# A nanobody against a DUF302 protein, mutation by mutation

The starting design was a nanobody that lay across a strand and the neighbouring helices of its target, a DUF302 domain-containing protein from the PVC group.

Target sequence: MLYVRESSNSFGQVCKKLHEAAAENKFGVLGVHDLKDKMQSKGVAFDHECRVFDVCNPGKAKTVLESDMSVSTALPCRISVYEEYGTVKVATLKPTDVLALFQRPDLEPVAREVEDAMVRMIDAACNA

Starting nanobody: QVQLQESGGGLVQSGGSLRLSCAASRNISDFNEMGWYRQAPGNQRELVASIFSDGDTIYVDSVKGRFTISRDIAENTVYLQMNSLNPEDTAVYYCKGGLLGGVAAENYWGKGTQVTVSS

Folding the sequences together gives this model.
Amino acid sequence: MLYVRESSNSFGQVCKKLHEAAAENKFGVLGVHDLKDKMQSKGVAFDHECRVFDVCNPGKAKTVLESDMSVSTALPCRISVYEEYGTVKVATLKPTDVLALFQRPDLEPVAREVEDAMVRMIDAACNA
Amino acid sequence: QVQLQESGGGLVQSGGSLRLSCAASRNISDFNEMGWYRQAPGNQRELVASIFSDGDTIYVDSVKGRFTISRDIAENTVYLQMNSLNPEDTAVYYCKGGLLGGVAAENYWGKGTQVTVSS
Repeated sequence: MLYVRESSNSFGQVCKKLHEAAAENKFGVLGVHDLKDKMQSKGVAFDHECRVFDVCNPGKAKTVLESDMSVSTALPCRISVYEEYGTVKVATLKPTDVLALFQRPDLEPVAREVEDAMVRMIDAACNA
Repeated sequence: QVQLQESGGGLVQSGGSLRLSCAASRNISDFNEMGWYRQAPGNQRELVASIFSDGDTIYVDSVKGRFTISRDIAENTVYLQMNSLNPEDTAVYYCKGGLLGGVAAENYWGKGTQVTVSS
């Protein structure tokens, strides 16, 4: 389901470290969506820090899509950094659990490689 | 091979402005992300601002409202407009380009340009 970590690092530091960790794990950052800023810019009151990172390993994405294009509905991978009850958290849907919804057990090894890398990125962002 | 070349750095008084430019050797629309990073002596290189392929931008909190990242695709150039500079902005500023390669994401860096803000 979810892989979730808490961090004692500040929200800004976690976001910085996650951005760096994506590059170190050969993932491109396709977007960073600051949901607080986006809602406030539209006049919607929202005070909670929340940033969603869209990340992609192009080789793994190609492998999955060549096998089943419908998996594009679950791409790119997303990692959310948010504040909740005074704590900074980083979370993602586990690629292995997401892929199970597509009933493609032959793709589980690729999903596990992606998941292992995403866990490394999240851990690096959350560790002191 | 990708080459990025920064320009526009220099010495400026506190409260002043500078505009940095980053010229790329290939079409900048090919990058999933282009950004500016800075490194002060004794510190790690840190993100300042990024612009993504859809034109969306993100800034580190310390520069929000003062700095603006932009790009000119026709000129193959990314800019950083820096206003209301203070001595804490003193650093070497680096341009970064992120590309999705055939099997992995790749990152390219410029050589950097010095920005010095005097009090």

Every structure and binding effect described here was computed, not measured. Numbering runs sequentially along each chain and follows no antibody scheme.

At the centre, the binder's Phe52 rested on the target strand from Val29 to Val32. CDR1 met target Val29, Leu30 and His19, while CDR3 reached Lys26, Phe27, Pro58 and Gly59. Each round began from the template, meaning the best design so far.

## Round 1: Phe52Trp and Lys96Gly

Phe52, in CDR2, covered the target strand, while Lys96, in CDR3, only grazed target His19. Consider Phe52Trp with Lys96Gly, a pair that made predicted binding far worse. No reliable pose emerged. Tryptophan may have been too bulky for the strand, but its effect could not be separated from the glycine's.

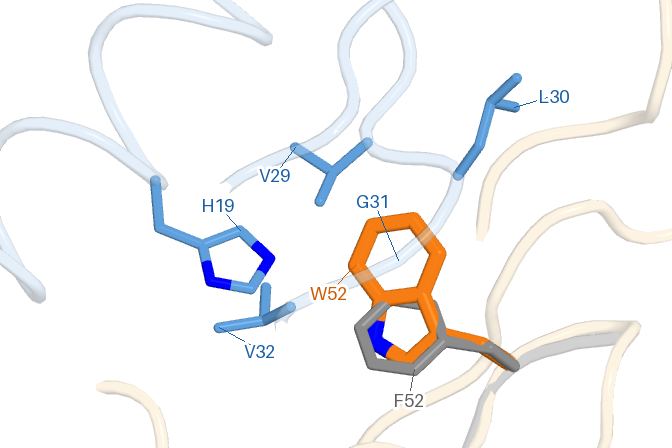
Phe52Trp is laid onto the earlier pose, with the old side chain gray, the new one orange, and target His19 and Val29 to Val32 blue. Here and below, any dashes link polar atoms that lie close in one sampled model; the text counts only contacts that most of the models share.

## Round 2: Phe52Leu and Lys96Thr

The same binder residues, on the strand and beside His19, became leucine and threonine. Together these mutations weakened predicted binding, and the nanobody's placement was uncertain. Leucine perhaps lacked the flat face that suited the strand, though threonine could also have been responsible.

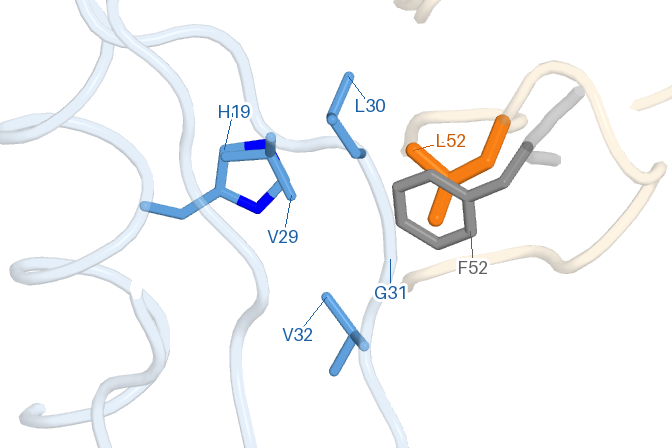
Phe52Leu appears beside target His19 and Val29 to Val32.

## Round 3: Glu33Tyr and Ser50Asn

The binder's Glu33, in CDR1, hydrogen-bonded to target His19, which Ser50 in CDR2 brushed. Glu33Tyr with Ser50Asn was predicted to impair binding severely. The variant found no dependable pose, possibly because larger side chains crowded the histidine.

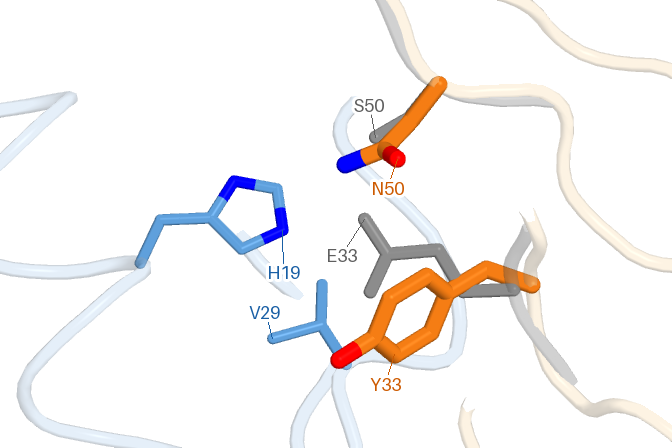
Glu33Tyr and Ser50Asn are laid onto the earlier pose near target His19 and Val29.

## Round 4: Gly102Glu

Gly102, in CDR3, skimmed target Pro58 and Gly59. With Gly102Glu, modelled binding weakened sharply. There was no trustworthy pose to show why glutamate fared badly in this template.

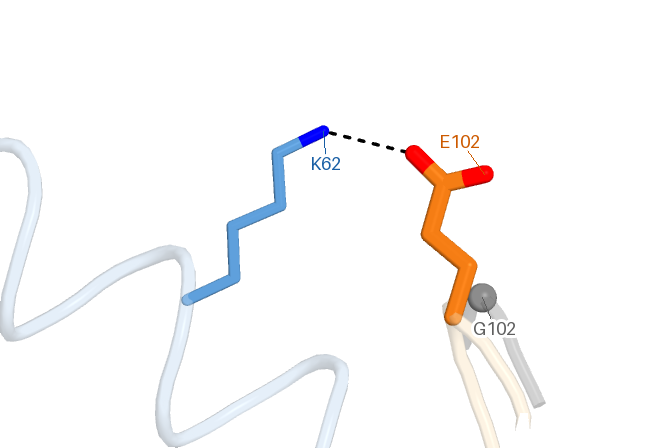
Gly102Glu is shown with target Lys62.

## Round 5: Asn32Asp and Val103Asp

The binder's Asn32 hydrogen-bonded to the backbone of target Val29 and leaned on Leu30. Its Val103 shared a backbone hydrogen bond with target Gly59. Consider aspartate at both positions, which worsened predicted binding and left the pose unresolved. The cost of partly burying negative charge was one plausible reason. The starting design remained the template.

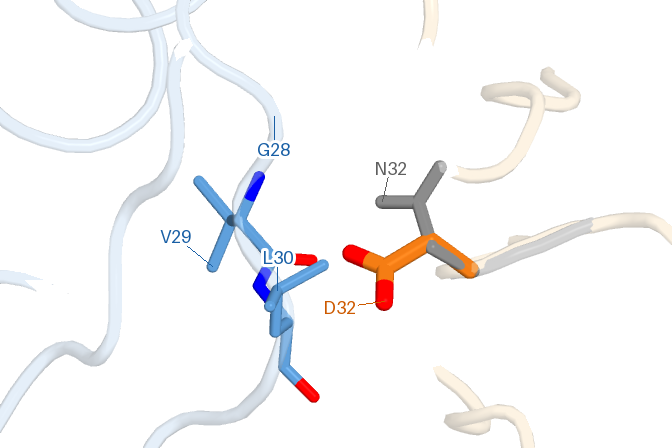
Asn32Asp is laid onto the earlier pose beside target Gly28, Val29 and Leu30.

## Round 6: Tyr59His

Tyr59, in CDR2, made only glancing contact with target Arg51. Tyr59His improved predicted binding and entered the template.

The histidine held no steady contact, but others appeared. Binder Glu46 formed a salt bridge with target Lys16, Leu47 made a backbone hydrogen bond to target Glu20, and Ile58 settled against target His19. The benefit therefore seemed indirect, perhaps a closer seating of the framework against that helix.

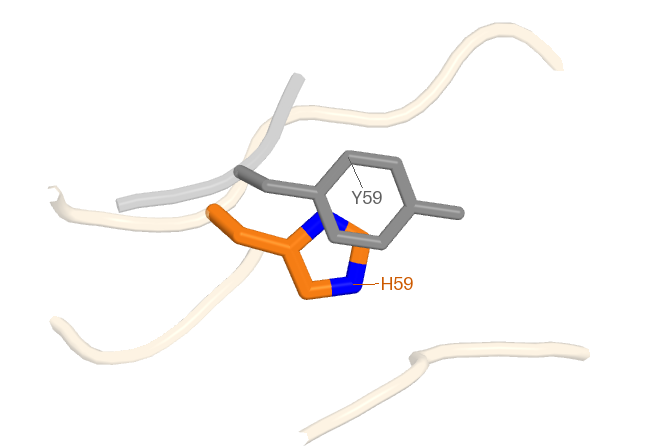
Tyr59His is shown with no target residue near enough to draw.

## Round 7: Ser50Arg

The binder's small Ser50 lay just within reach of target His19. Ser50Arg was expected to impair binding greatly, and no convincing pose was found. A long, charged side chain probably had too little room there.

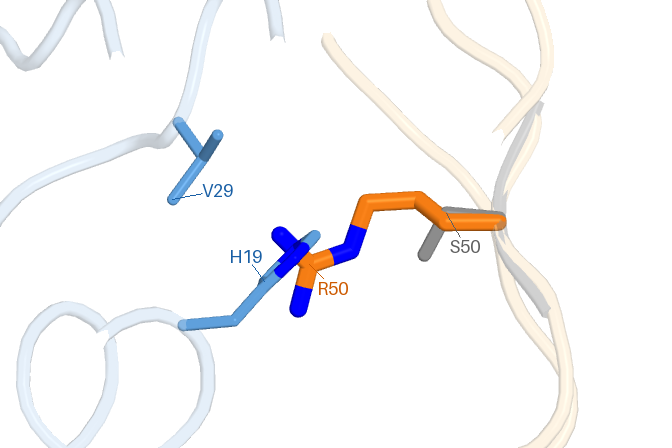
Ser50Arg is laid onto the earlier pose near target His19 and Val29.

## Round 8: Asn32His

Asn32, in CDR1, still bonded to the backbone of target Val29 and touched Leu30. With Asn32His, computed binding improved, and the mutation was kept.

The histidine gave up that hydrogen bond and lay against target Gly28 and Leu30. Elsewhere, binder Phe52 gained contact with target His19, while binder Asp56 lost its salt bridge to Lys38. Glycine leaves a strand's backbone exposed, so a flat ring may have fitted this spot better than an amide.

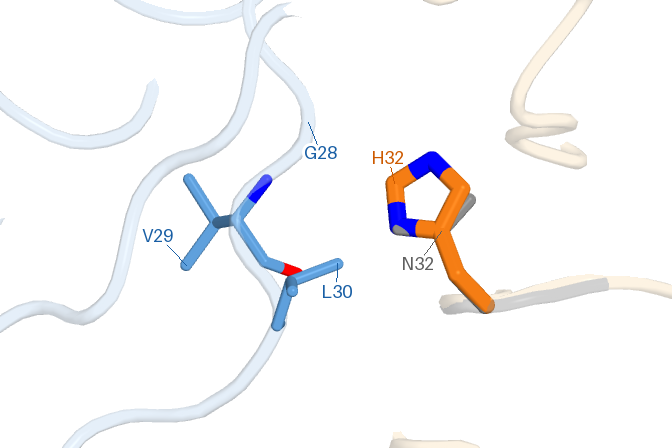
Asn32His appears with target Gly28, Val29 and Leu30.

## Round 9: Ser50Ala and Ala104Gln

Binder Ser50 grazed target His19, and Ala104, in CDR3, rested on target Lys26. Consider Ser50Ala with Ala104Gln, which improved predicted binding. Both joined the template.

Each new residue kept its predecessor's contact, while binder Glu33 stopped packing against His19, so the contacts did not explain the gain. Alanine at least fitted the idea that position 50 needed something small.

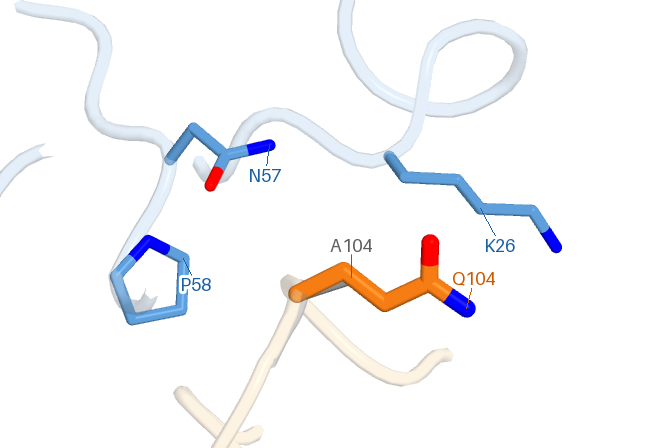
Ala104Gln is shown with target Lys26, Asn57 and Pro58.

## Round 10: Asp54Asn and His59Tyr

Neither Asp54 nor His59, both in CDR2, had a lasting contact with the target. Asp54Asn with His59Tyr had little effect on predicted binding, and the template stood.

The new residues made no steady contact either. Restoring tyrosine might have been expected to hurt, so either histidine mattered less by now or the asparagine offset its loss.

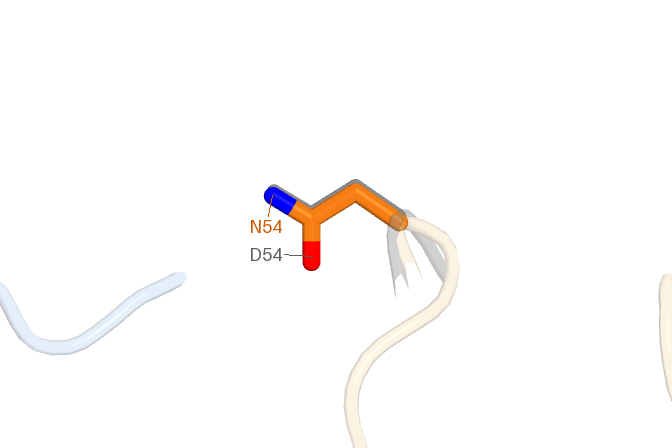
Asp54Asn is shown with no target residue within drawing distance.

## Round 11: Phe52Tyr

The binder's Phe52 now touched target His19 as well as Val29 to Val32. Phe52Tyr, which added just a hydroxyl, was predicted to impair binding severely.

Tyrosine kept the strand contacts and hydrogen-bonded to His19. Binder Glu46 packed against target Lys16 and Asp56 regained its bridge to Lys38, but binder Ile58 lost its contact with His19. The hydroxyl may have been costly to bury, or may have disturbed the packing around the histidine. A new hydrogen bond was no guarantee of a better design.

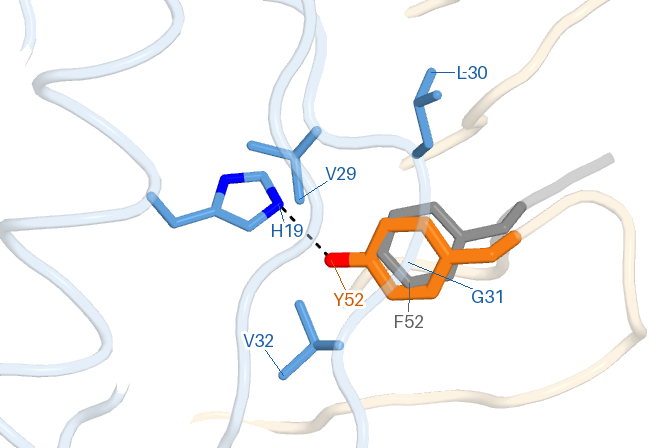
Phe52Tyr appears beside target His19 and Val29 to Val32.

## Round 12: Asp54Asn and Gly102Glu

Binder Asp54 had no steady partner, and Gly102 skimmed target Pro58 and Gly59. With Asp54Asn and Gly102Glu, modelled binding improved, and both were carried forward.

Their contacts were essentially unchanged and offered no explanation. Glutamate may have felt the nearby target Lys62, though no salt bridge appeared. Gly102Glu alone had done badly in the starting design, so its effect apparently depended on Asn54 or on the mutations adopted since.

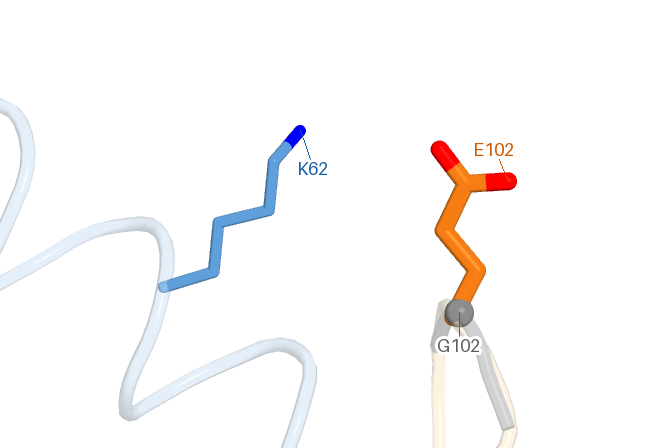
Gly102Glu is drawn alongside target Lys62.

## Round 13: Gly101Phe

Gly101, in CDR3, lightly touched target Pro58. Consider Gly101Phe, which worsened predicted binding.

The ring still only brushed Pro58. Binder Glu102 gained a backbone hydrogen bond with target Gly59, plus packing and a salt bridge with Lys62, while binder Ala105 lost its packing on Lys26. Replacing a flexible glycine may have strained the loop more than those gains repaid.

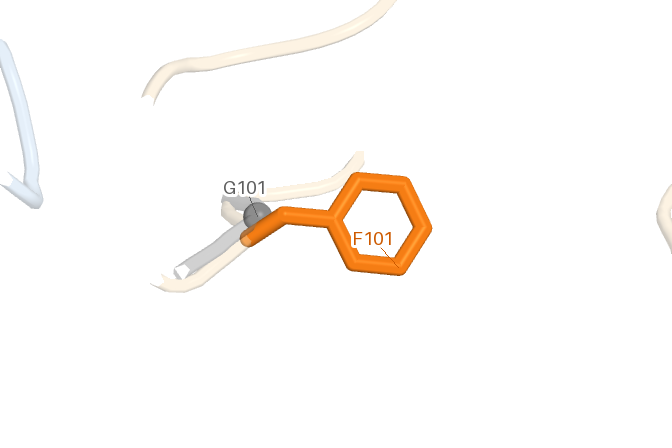
Gly101Phe is shown with no target residue close enough to include.

## Round 14: Glu102Ile and Ala105Val

Binder Glu102 grazed target Pro58 and Gly59. Ala105 nestled against target Lys26 and Phe27, sharing a backbone hydrogen bond with Lys26. Glu102Ile with Ala105Val was computed to impair binding greatly.

Isoleucine stayed peripheral. Valine kept alanine's contacts and reached target Gly28, but binder Asn107 lost its hydrogen bond to the backbone of target Ala23. The branched valine may have displaced the loop, although losing the charge at 102 could also have mattered.

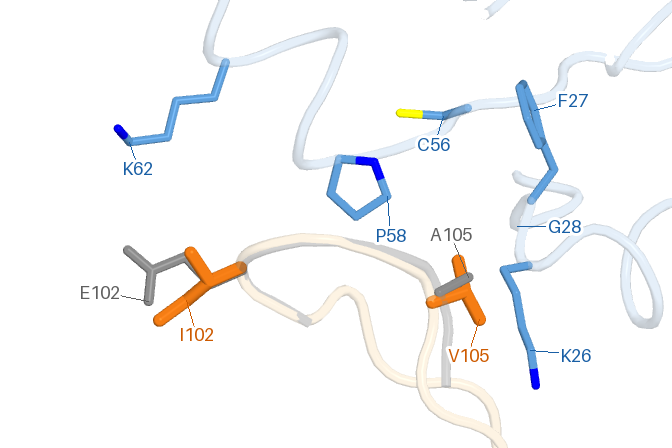
Ala105Val and Glu102Ile appear with target residues including Lys26, Phe27, Gly28, Pro58 and Lys62.

## Round 15: Val103Ala

Val103, in CDR3, held target Gly59 backbone to backbone. Val103Ala made little difference to predicted binding and was not adopted. Alanine kept the hydrogen bond, suggesting that the main chain did most of the work here.

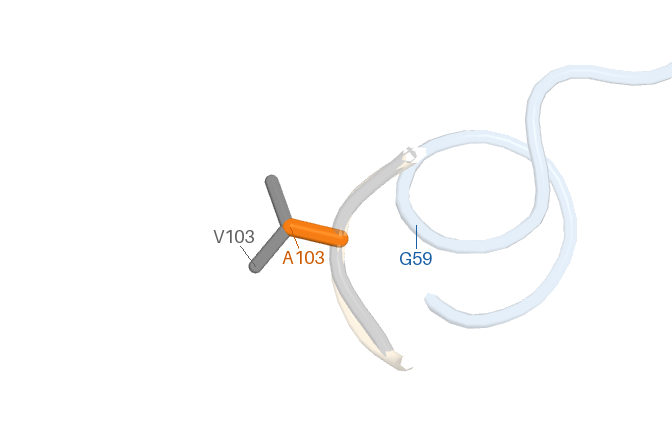
Val103Ala is shown with target Gly59.

## The final design and what the target favored

The best design came from round 12 and was predicted to bind far better than the start, with a confidently modelled interface. It carried Asn32His, Ser50Ala, Asp54Asn, Tyr59His, Gly102Glu and Ala104Gln.

Final nanobody: QVQLQESGGGLVQSGGSLRLSCAASRNISDFHEMGWYRQAPGNQRELVAAIFSNGDTIHVDSVKGRFTISRDIAENTVYLQMNSLNPEDTAVYYCKGGLLGEVQAENYWGKGTQVTVSS

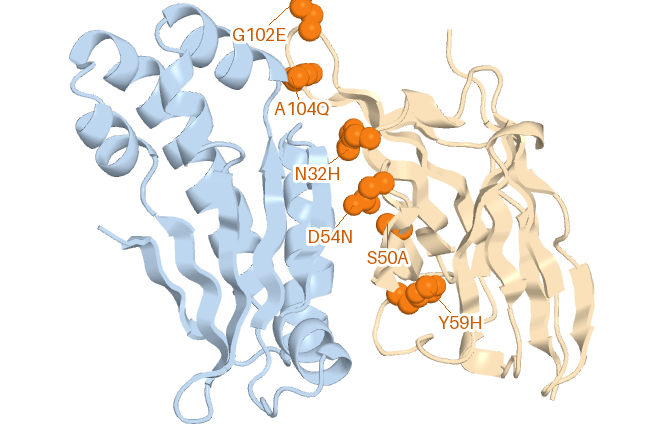
The whole final complex shows the target in pale blue, the binder in pale orange, and the side chains that differ from the start as orange spheres.

The predictions favored a binder that covered the target strand with flat or nonpolar side chains: phenylalanine at 52 and histidine at 32, flanked by Ile58 and Leu100. Beside target His19, they favored a hydrogen-bonding Glu33 and a small residue at 50. The framework's acidic Glu46 and Asp61 paired with target Lys16 and Arg51, while CDR3 held the target's backbone through positions 103, 105 and 107.

The predictions went against a hydroxyl on the ring at 52, arginine at 50 and a bulky ring at 101. Tryptophan or leucine at 52, tyrosine at 33, aspartate at 32 or 103, and valine at 105 were suspect too, though tested only in pairs. Glutamate at 102 was favored only in the company of other mutations. Overall, the modelled target seemed to prefer a snug ring on its strand and an uncrowded CDR3 to the mere addition of contacts.